The starting design is a helical minibinder of 74 residues, modelled against a VapC family toxin from a type II toxin-antitoxin system of Leptospira. Nothing here is measured in a lab: structures and outcomes alike are computed.

Target sequence: MIKTIIDTGPIVAFFDESDNYCLQVRSFLKNFKGRLFTSLAVVTEVSYLLSDNKRIQKAFIEWINNNAISILNQDNEHFTSILYFMDKYSDRPMDFADASLMTLSDVYEINNIFTLDSDFRFYKSKKGKSLKIINENMIKD

Starting binder sequence: MSEAERILEEMLRVIAEEGIEQANEPVGLFLQSPDASDEEADELASAYRAAVNDGDPEGEERLRRLLRRLRRRR

The binder meets a largely helical face of the target. From its first helix, Glu10 and Glu18 form salt bridges with target Lys30 and Lys33. Its second helix lies against target Phe14, Phe15, Leu29 and Trp63, and the following loop passes target Arg55. Its third helix runs along target Lys58, Glu62, Asn65 and Asn66. Every replacement below is made in the binder, on the best design so far.

## Variant 1

Q: How does Leu31→Phe + Arg49→Ile alter the way the binder recognises the target?

A: Predicted recognition worsens. In the second helix, Leu31 rests on target Ala59 and hydrogen-bonds through its backbone to target Arg55. In the third, Arg49 pairs with target Glu62 and lies against Asn65. The variant has no reliable placement on the target. Isoleucine cannot form that salt bridge and phenylalanine may crowd its site, but either could be responsible.

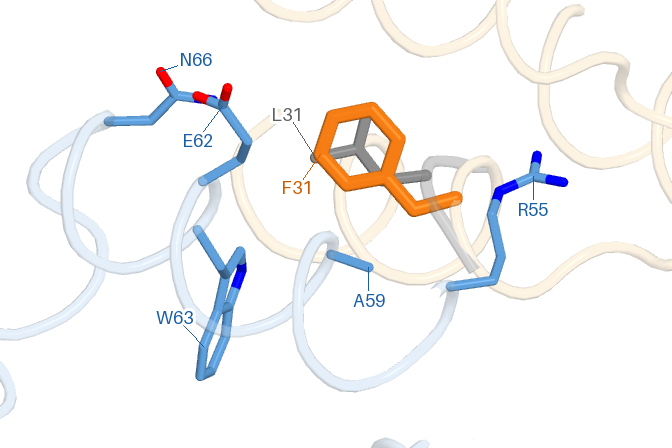
Leu31→Phe is laid onto the earlier pose near target Arg55, Ala59, Glu62 and Trp63, with the old side chain gray, the new one orange and target residues blue. Throughout, dashed lines are the polar contacts of just the one model drawn; the discussion ignores those that don't recur across predictions.

## Variant 2

Q: Does Leu31→Ile + Ala36→Thr leave binding intact?

A: No, it impairs predicted binding. Leu31 and the loop residue Ala36 both offer backbone hydrogen bonds to target Arg55. Both new side chains branch close to the backbone, which might disturb that arrangement, though the variant's position is too uncertain to tell.

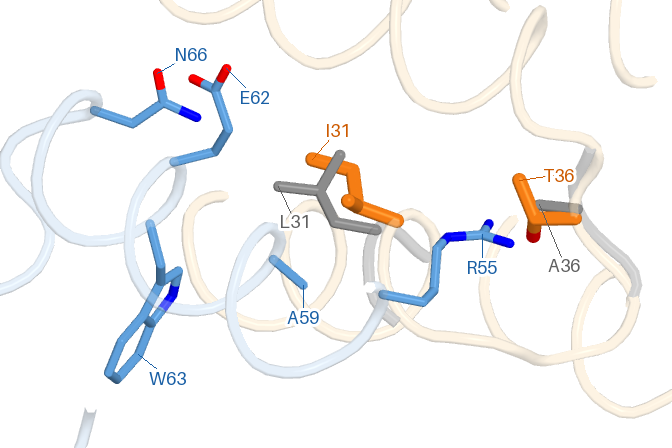
Leu31→Ile + Ala36→Thr is overlaid on the earlier pose beside target Arg55, Ala59, Glu62 and Trp63.

## Variant 3

Q: Would you keep the Ala36→Trp + Ser37→Trp variant or drop it?

A: Drop it; modelled binding suffers. Ala36 meets target Arg55 through its backbone, while Ser37 only grazes it. Tryptophan can stack on arginine, but no convincing complex emerges here. Adjacent large rings may be more than this loop can accommodate.

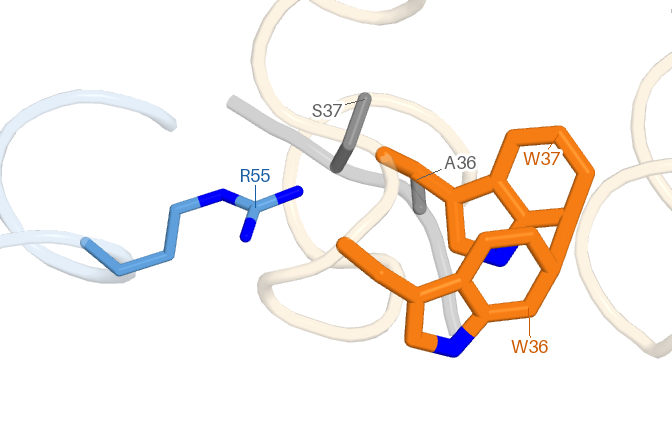
Ala36→Trp + Ser37→Trp is superimposed on the earlier pose near target Arg55.

## Variant 4

Q: In which direction does Glu18→Ile push binding?

A: Downward, by prediction. Glu18 in the first helix forms a salt bridge with target Lys33, and isoleucine has no charge to offer. This replacement alone leaves the binding arrangement uncertain, which suggests that the charge pair helps position the binder.

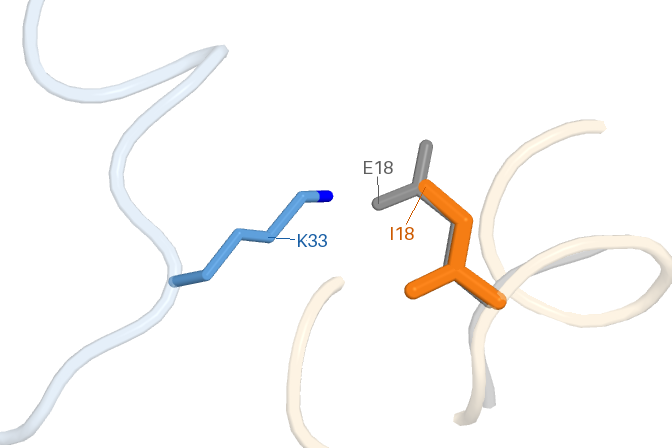
Glu18→Ile is laid onto the earlier pose next to target Lys33.

## Variant 5

Q: Could you tell me whether Glu18→Asn + Glu25→Lys improves the binder's affinity for the target?

A: No, predicted affinity drops, and the binder has no dependable placement. Asparagine is polar but lacks the charge that pairs Glu18 with target Lys33. Glu25, in the second helix, lies against target Phe14, Leu29 and Lys30, where a lysine could meet repulsion. Both replacements remove negative charge from beside target lysines.

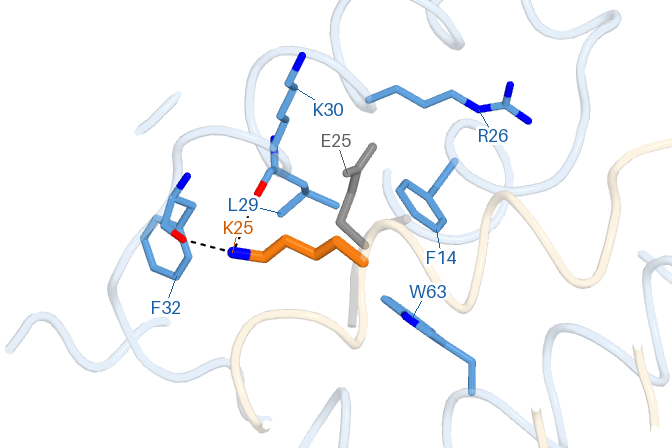
Glu25→Lys is shown with target Phe14, Arg26, Leu29, Lys30, Phe32 and Trp63.

## Variant 6

Q: True or false: Phe30→Ala + Pro34→Arg would cost the binder some of its binding to the target.

A: True, computed binding weakens, and no trustworthy arrangement is found. Binder Phe30 only brushes target Arg55, and Pro34 has no consistent partner, so the contacts explain little. The ring in the second helix and the rigid proline in the loop may support the binder's own shape.

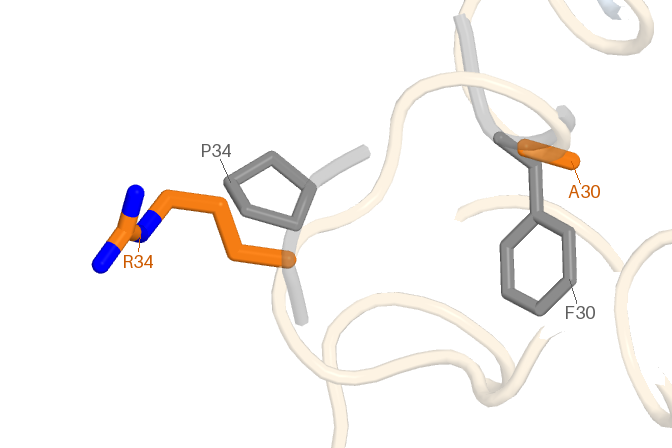
Phe30→Ala + Pro34→Arg is shown, with no target residue near enough to draw.

## Variant 7

Q: How does Gln32→Met + Asn53→Arg alter the way the binder recognises the target?

A: Predicted recognition improves greatly, and this becomes the best design so far. Gln32, in the second helix, lies against target Phe15 and Ile56. Met32 rests on target Phe14 and Phe15, whose rings should suit a flexible, nonpolar side chain better than an amide.

In the third helix, Asn53 scarcely reaches target Asn65, Asn66 and Asn67. The longer Arg53 hydrogen-bonds to both the backbone and side chain of Asn65 and leans on Asn67. Both changes make chemical sense, but their shares of the gain are not separated here.

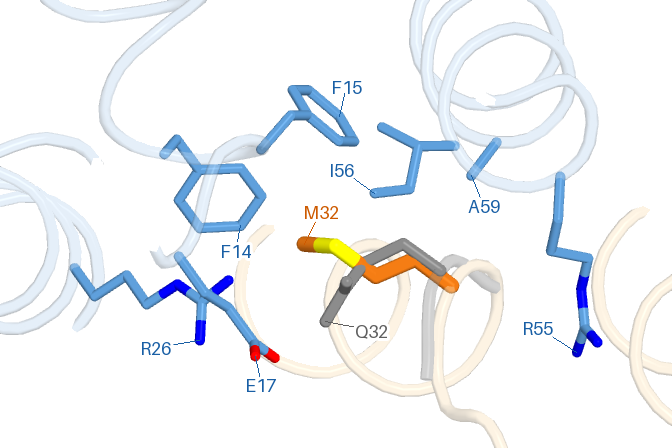
Gln32→Met is shown among target Phe14, Phe15, Arg26, Arg55 and Ile56.

## Variant 8

Q: Does Asn24→Ala + Asp42→Met leave binding intact?

A: No, it severely impairs predicted binding, leaving the binder without a credible position. Asn24, in the second helix, touches target Ala68 and makes a backbone hydrogen bond to Trp63. Asp42, in the third, pairs with target Lys58. Alanine offers less surface and methionine no charge, so either could contribute.

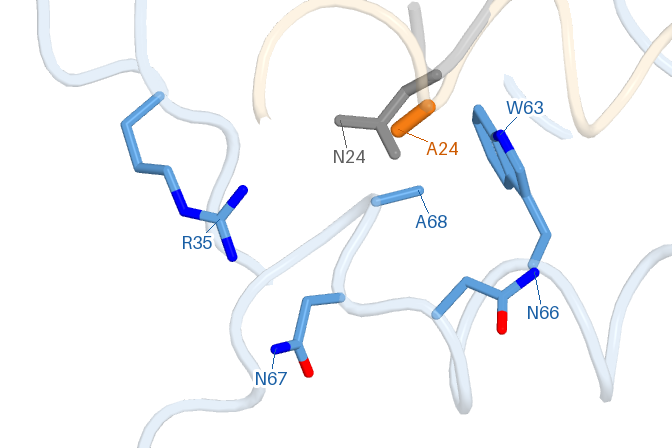
Asn24→Ala is shown near target Trp63, Asn66, Asn67 and Ala68.

## Variant 9

Q: Would you keep the Ala41→Lys + Tyr48→Phe variant or drop it?

A: Keep it; modelled binding improves greatly, and both third-helix replacements are carried forward. Ala41 hardly touches target Arg55, while Lys41 brings a like charge close to it. Phe48 rests on target Asn66 as tyrosine does, only without the hydroxyl. Neither local change explains the gain.

The interface also shifts. Binder Leu31 gains contact with target Trp63, and Met32 reaches target Arg26. Backbone hydrogen bonds to target Arg55 from binder Leu31, Ser33 and Ala36 give way to one from Met32. Better seating of the second helix may account for the result.

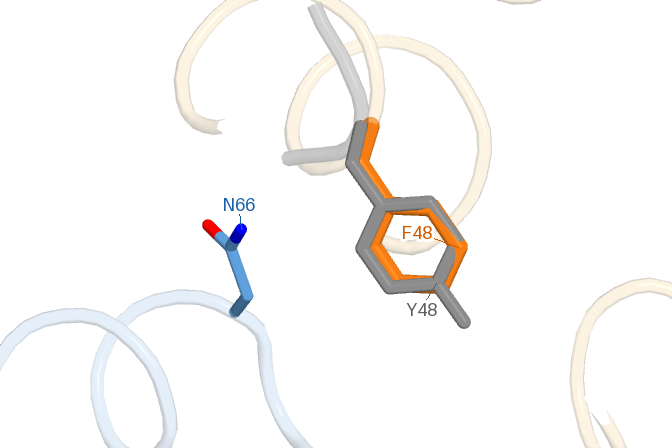
Tyr48→Phe is shown beside target Asn66.

## Variant 10

Q: In which direction does Lys41→Arg push binding?

A: Upward, by prediction, making this the best design so far. Arg41 still puts positive charge near target Arg55, but now also packs against it. Arginines can stack their flat, charged ends, which may offset the repulsion. Binder Pro34 also gains contact with target Arg55, and Ala45 with target Glu62, while Met32 leaves target Arg26.

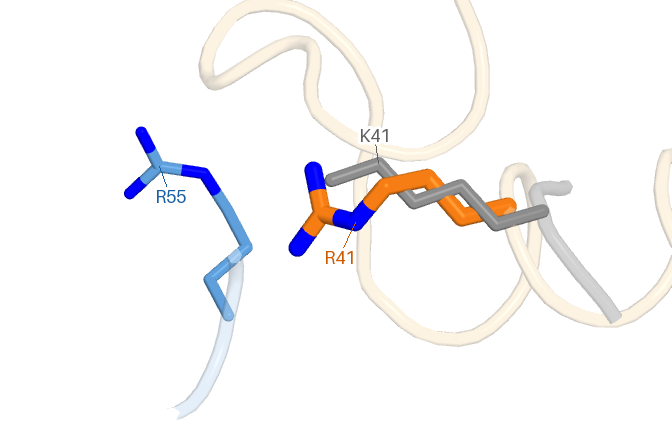
Lys41→Arg is shown beside target Arg55.

## Variant 11

Q: Can you say whether Glu25→Tyr + Arg53→Asn improves the binder's affinity for the target?

A: No, predicted affinity drops sharply. Tyr25 keeps the glutamate's contacts with target Phe14, Leu29 and Lys30 and adds Arg26, but carries no negative charge. Arg53 by now hydrogen-bonds to target Asn65 and Asn67, which Asn53 scarcely reaches. Binder Leu31 also leaves target Trp63, and Ala45 loses a backbone hydrogen bond to target Asn66. Extra contact in one place need not mean a better design.

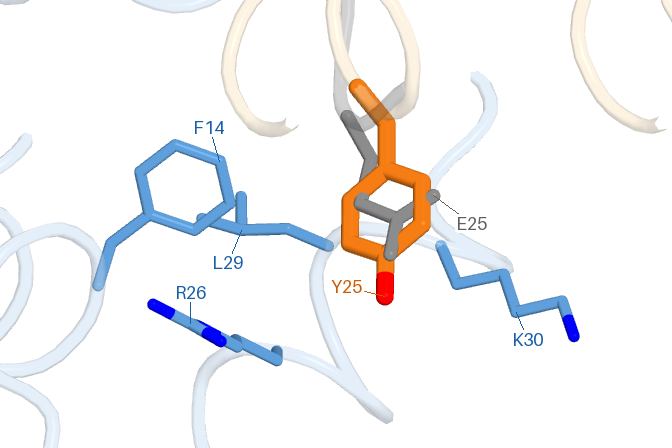
Glu25→Tyr is shown with target Phe14, Arg26, Leu29 and Lys30.

## Variant 12

Q: True or false: Gln22→Gly + Leu31→Lys would cost the binder some of its binding to the target.

A: True, much of the computed binding is lost, with no reliable complex to inspect. Gln22 only skims target Phe32 and Lys33, but glycine may loosen the binder's second helix. Leu31 nestles against target Ala59, Glu62 and Trp63. Lysine might pair with that glutamate, yet would bring charge into a partly nonpolar site.

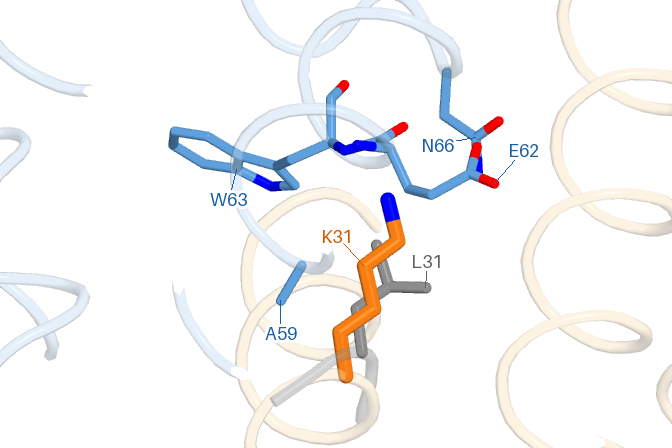
Leu31→Lys is overlaid on the earlier pose near target Ala59, Glu62, Trp63 and Asn66.

## Variant 13

Q: How does Leu31→Tyr + Arg53→His alter the way the binder recognises the target?

A: Predicted recognition worsens greatly. Tyr31 keeps contact with target Ala59 and Glu62 and hydrogen-bonds to Asn66, but misses Trp63. His53 still bonds to the backbone of target Asn65 and touches Asn67, but lacks arginine's other hydrogen bonds. Binder Pro34, Ala45 and Arg49 also lose contacts with target Arg55, Asn66 and Asn65, respectively, suggesting a poorer fit overall.

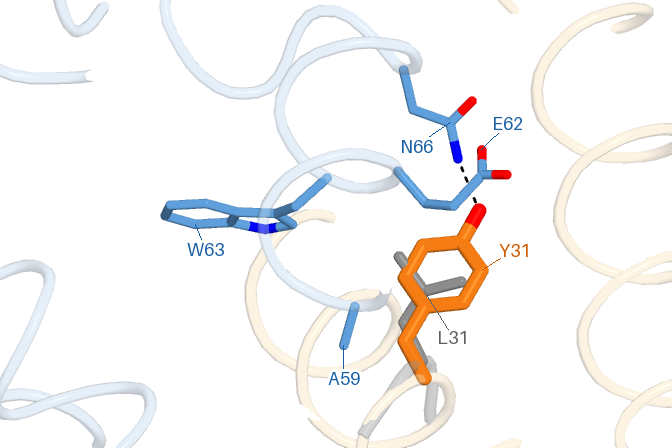
Leu31→Tyr is shown with target Ala59, Glu62, Trp63 and Asn66.

## Variant 14

Q: Does Glu25→Lys leave binding intact?

A: No, on its own it severely impairs predicted binding. Lys25 keeps target Leu29 and gains a backbone hydrogen bond to Trp63, but loses Phe14 and Lys30. Binder Leu31 and Pro34 come away from target Trp63 and Arg55. New contacts around target Asn66 and Asn67 do not compensate. The reversed charge near target Lys30 plausibly unsettles the second helix.

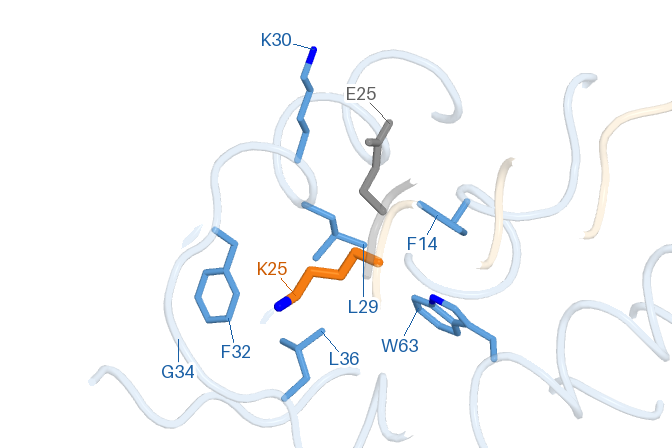
Glu25→Lys is shown with target Phe14, Leu29, Lys30, Phe32 and Trp63.

## Variant 15

Q: Would you keep the Arg53→Asn variant or drop it?

A: Drop it; modelled binding suffers. Asn53 hydrogen-bonds to target Asn67 and the backbone of Asn65, but misses the Asn65 side chain. Binder Arg49 also loses its hydrogen bond to target Asn66. This isolates a benefit of Arg53, probably its reach. The decline is smaller than in variant 11, suggesting that Tyr25 has a cost of its own.

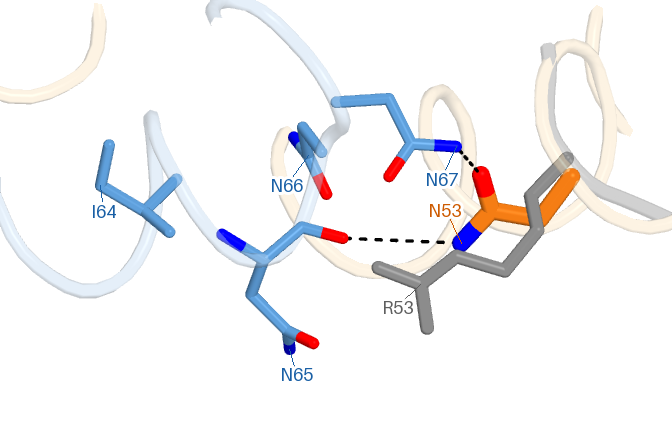
Arg53→Asn is shown beside target Ile64, Asn65, Asn66 and Asn67.

## Variant 16

Q: In which direction does Asn24→Glu + Arg53→His push binding?

A: Steeply downward, by prediction, and the binder's placement becomes uncertain. Glutamate adds length and charge where Asn24 fits against target Trp63 and Ala68. Histidine shortens the side chain that reaches target Asn65 and Asn67. Their separate effects are unknown.

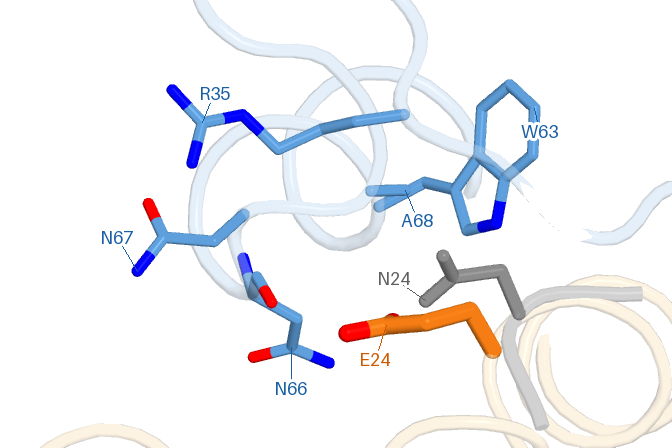
Asn24→Glu is shown near target Arg35, Trp63, Asn66, Asn67 and Ala68.

## Variant 17

Q: Could you tell me whether Ser33→Asp improves the binder's affinity for the target?

A: No, predicted affinity is about steady, and Ser33 stays. Both serine and aspartate at this loop position only graze target Arg55. No salt bridge forms, so an opposite charge in the general neighbourhood appears insufficient.

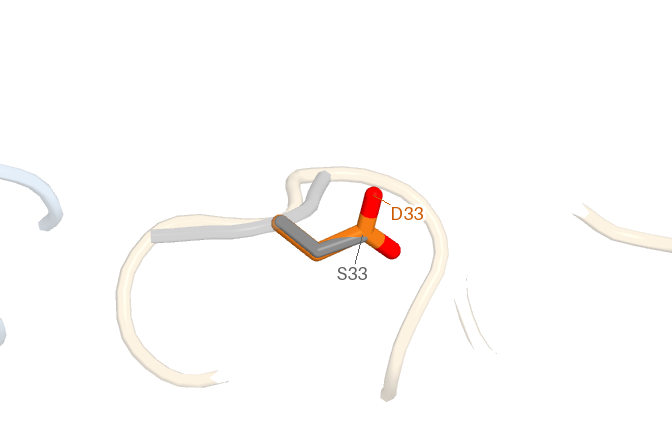
Ser33→Asp is shown, with no target residue close enough to draw.

## The resulting design

The best design overall is variant 10, carrying Gln32→Met + Ala41→Arg + Tyr48→Phe + Asn53→Arg. Its interface is confidently predicted, and its computed binding is far better than the starting design's.

Final binder sequence: MSEAERILEEMLRVIAEEGIEQANEPVGLFLMSPDASDEERDELASAFRAAVRDGDPEGEERLRRLLRRLRRRR

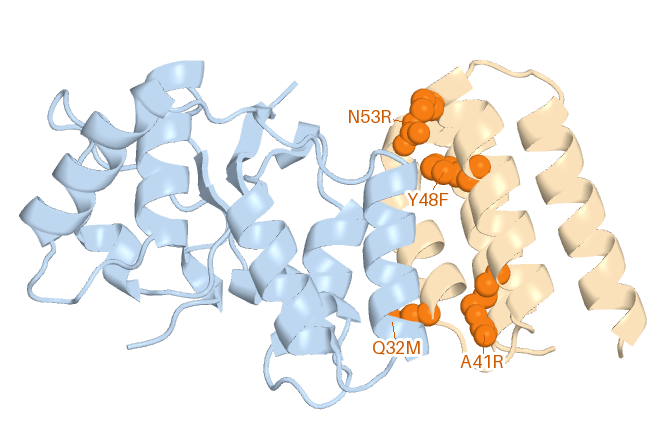
The whole final complex shows the target in pale blue and the binder in pale orange, with side chains that differ from the start as orange spheres.

## What this target wants

The predictions favor nonpolar side chains on the binder's second helix: Met32 against target Phe14, Phe15 and Ile56, and Leu31 against target Ala59, Glu62 and Trp63. Met32 arrives with another change, and every alternative to Leu31 loses as part of a pair, so their individual contributions remain inferred. The same caution applies to Asn24 and Phe48.

They also favor acids facing the target's lysines. Single replacements support binder Glu18 by target Lys33 and Glu25 by target Lys30. Binder Glu10 and Asp42 keep salt bridges to target Lys30 and Lys58, though neither is tested alone.

On the third helix, the predictions favor arginine: binder Arg53 over asparagine for bonding to target Asn65 and Asn67, and Arg41 over lysine for packing on target Arg55. Binder Arg49 adds a salt bridge to target Glu62.

They argue against removing or reversing the binder's charges at positions 18 and 25, shortening Arg53, or loading positions 36 and 37 with bulky rings. Aspartate at binder position 33 is tolerated but brings no predicted gain.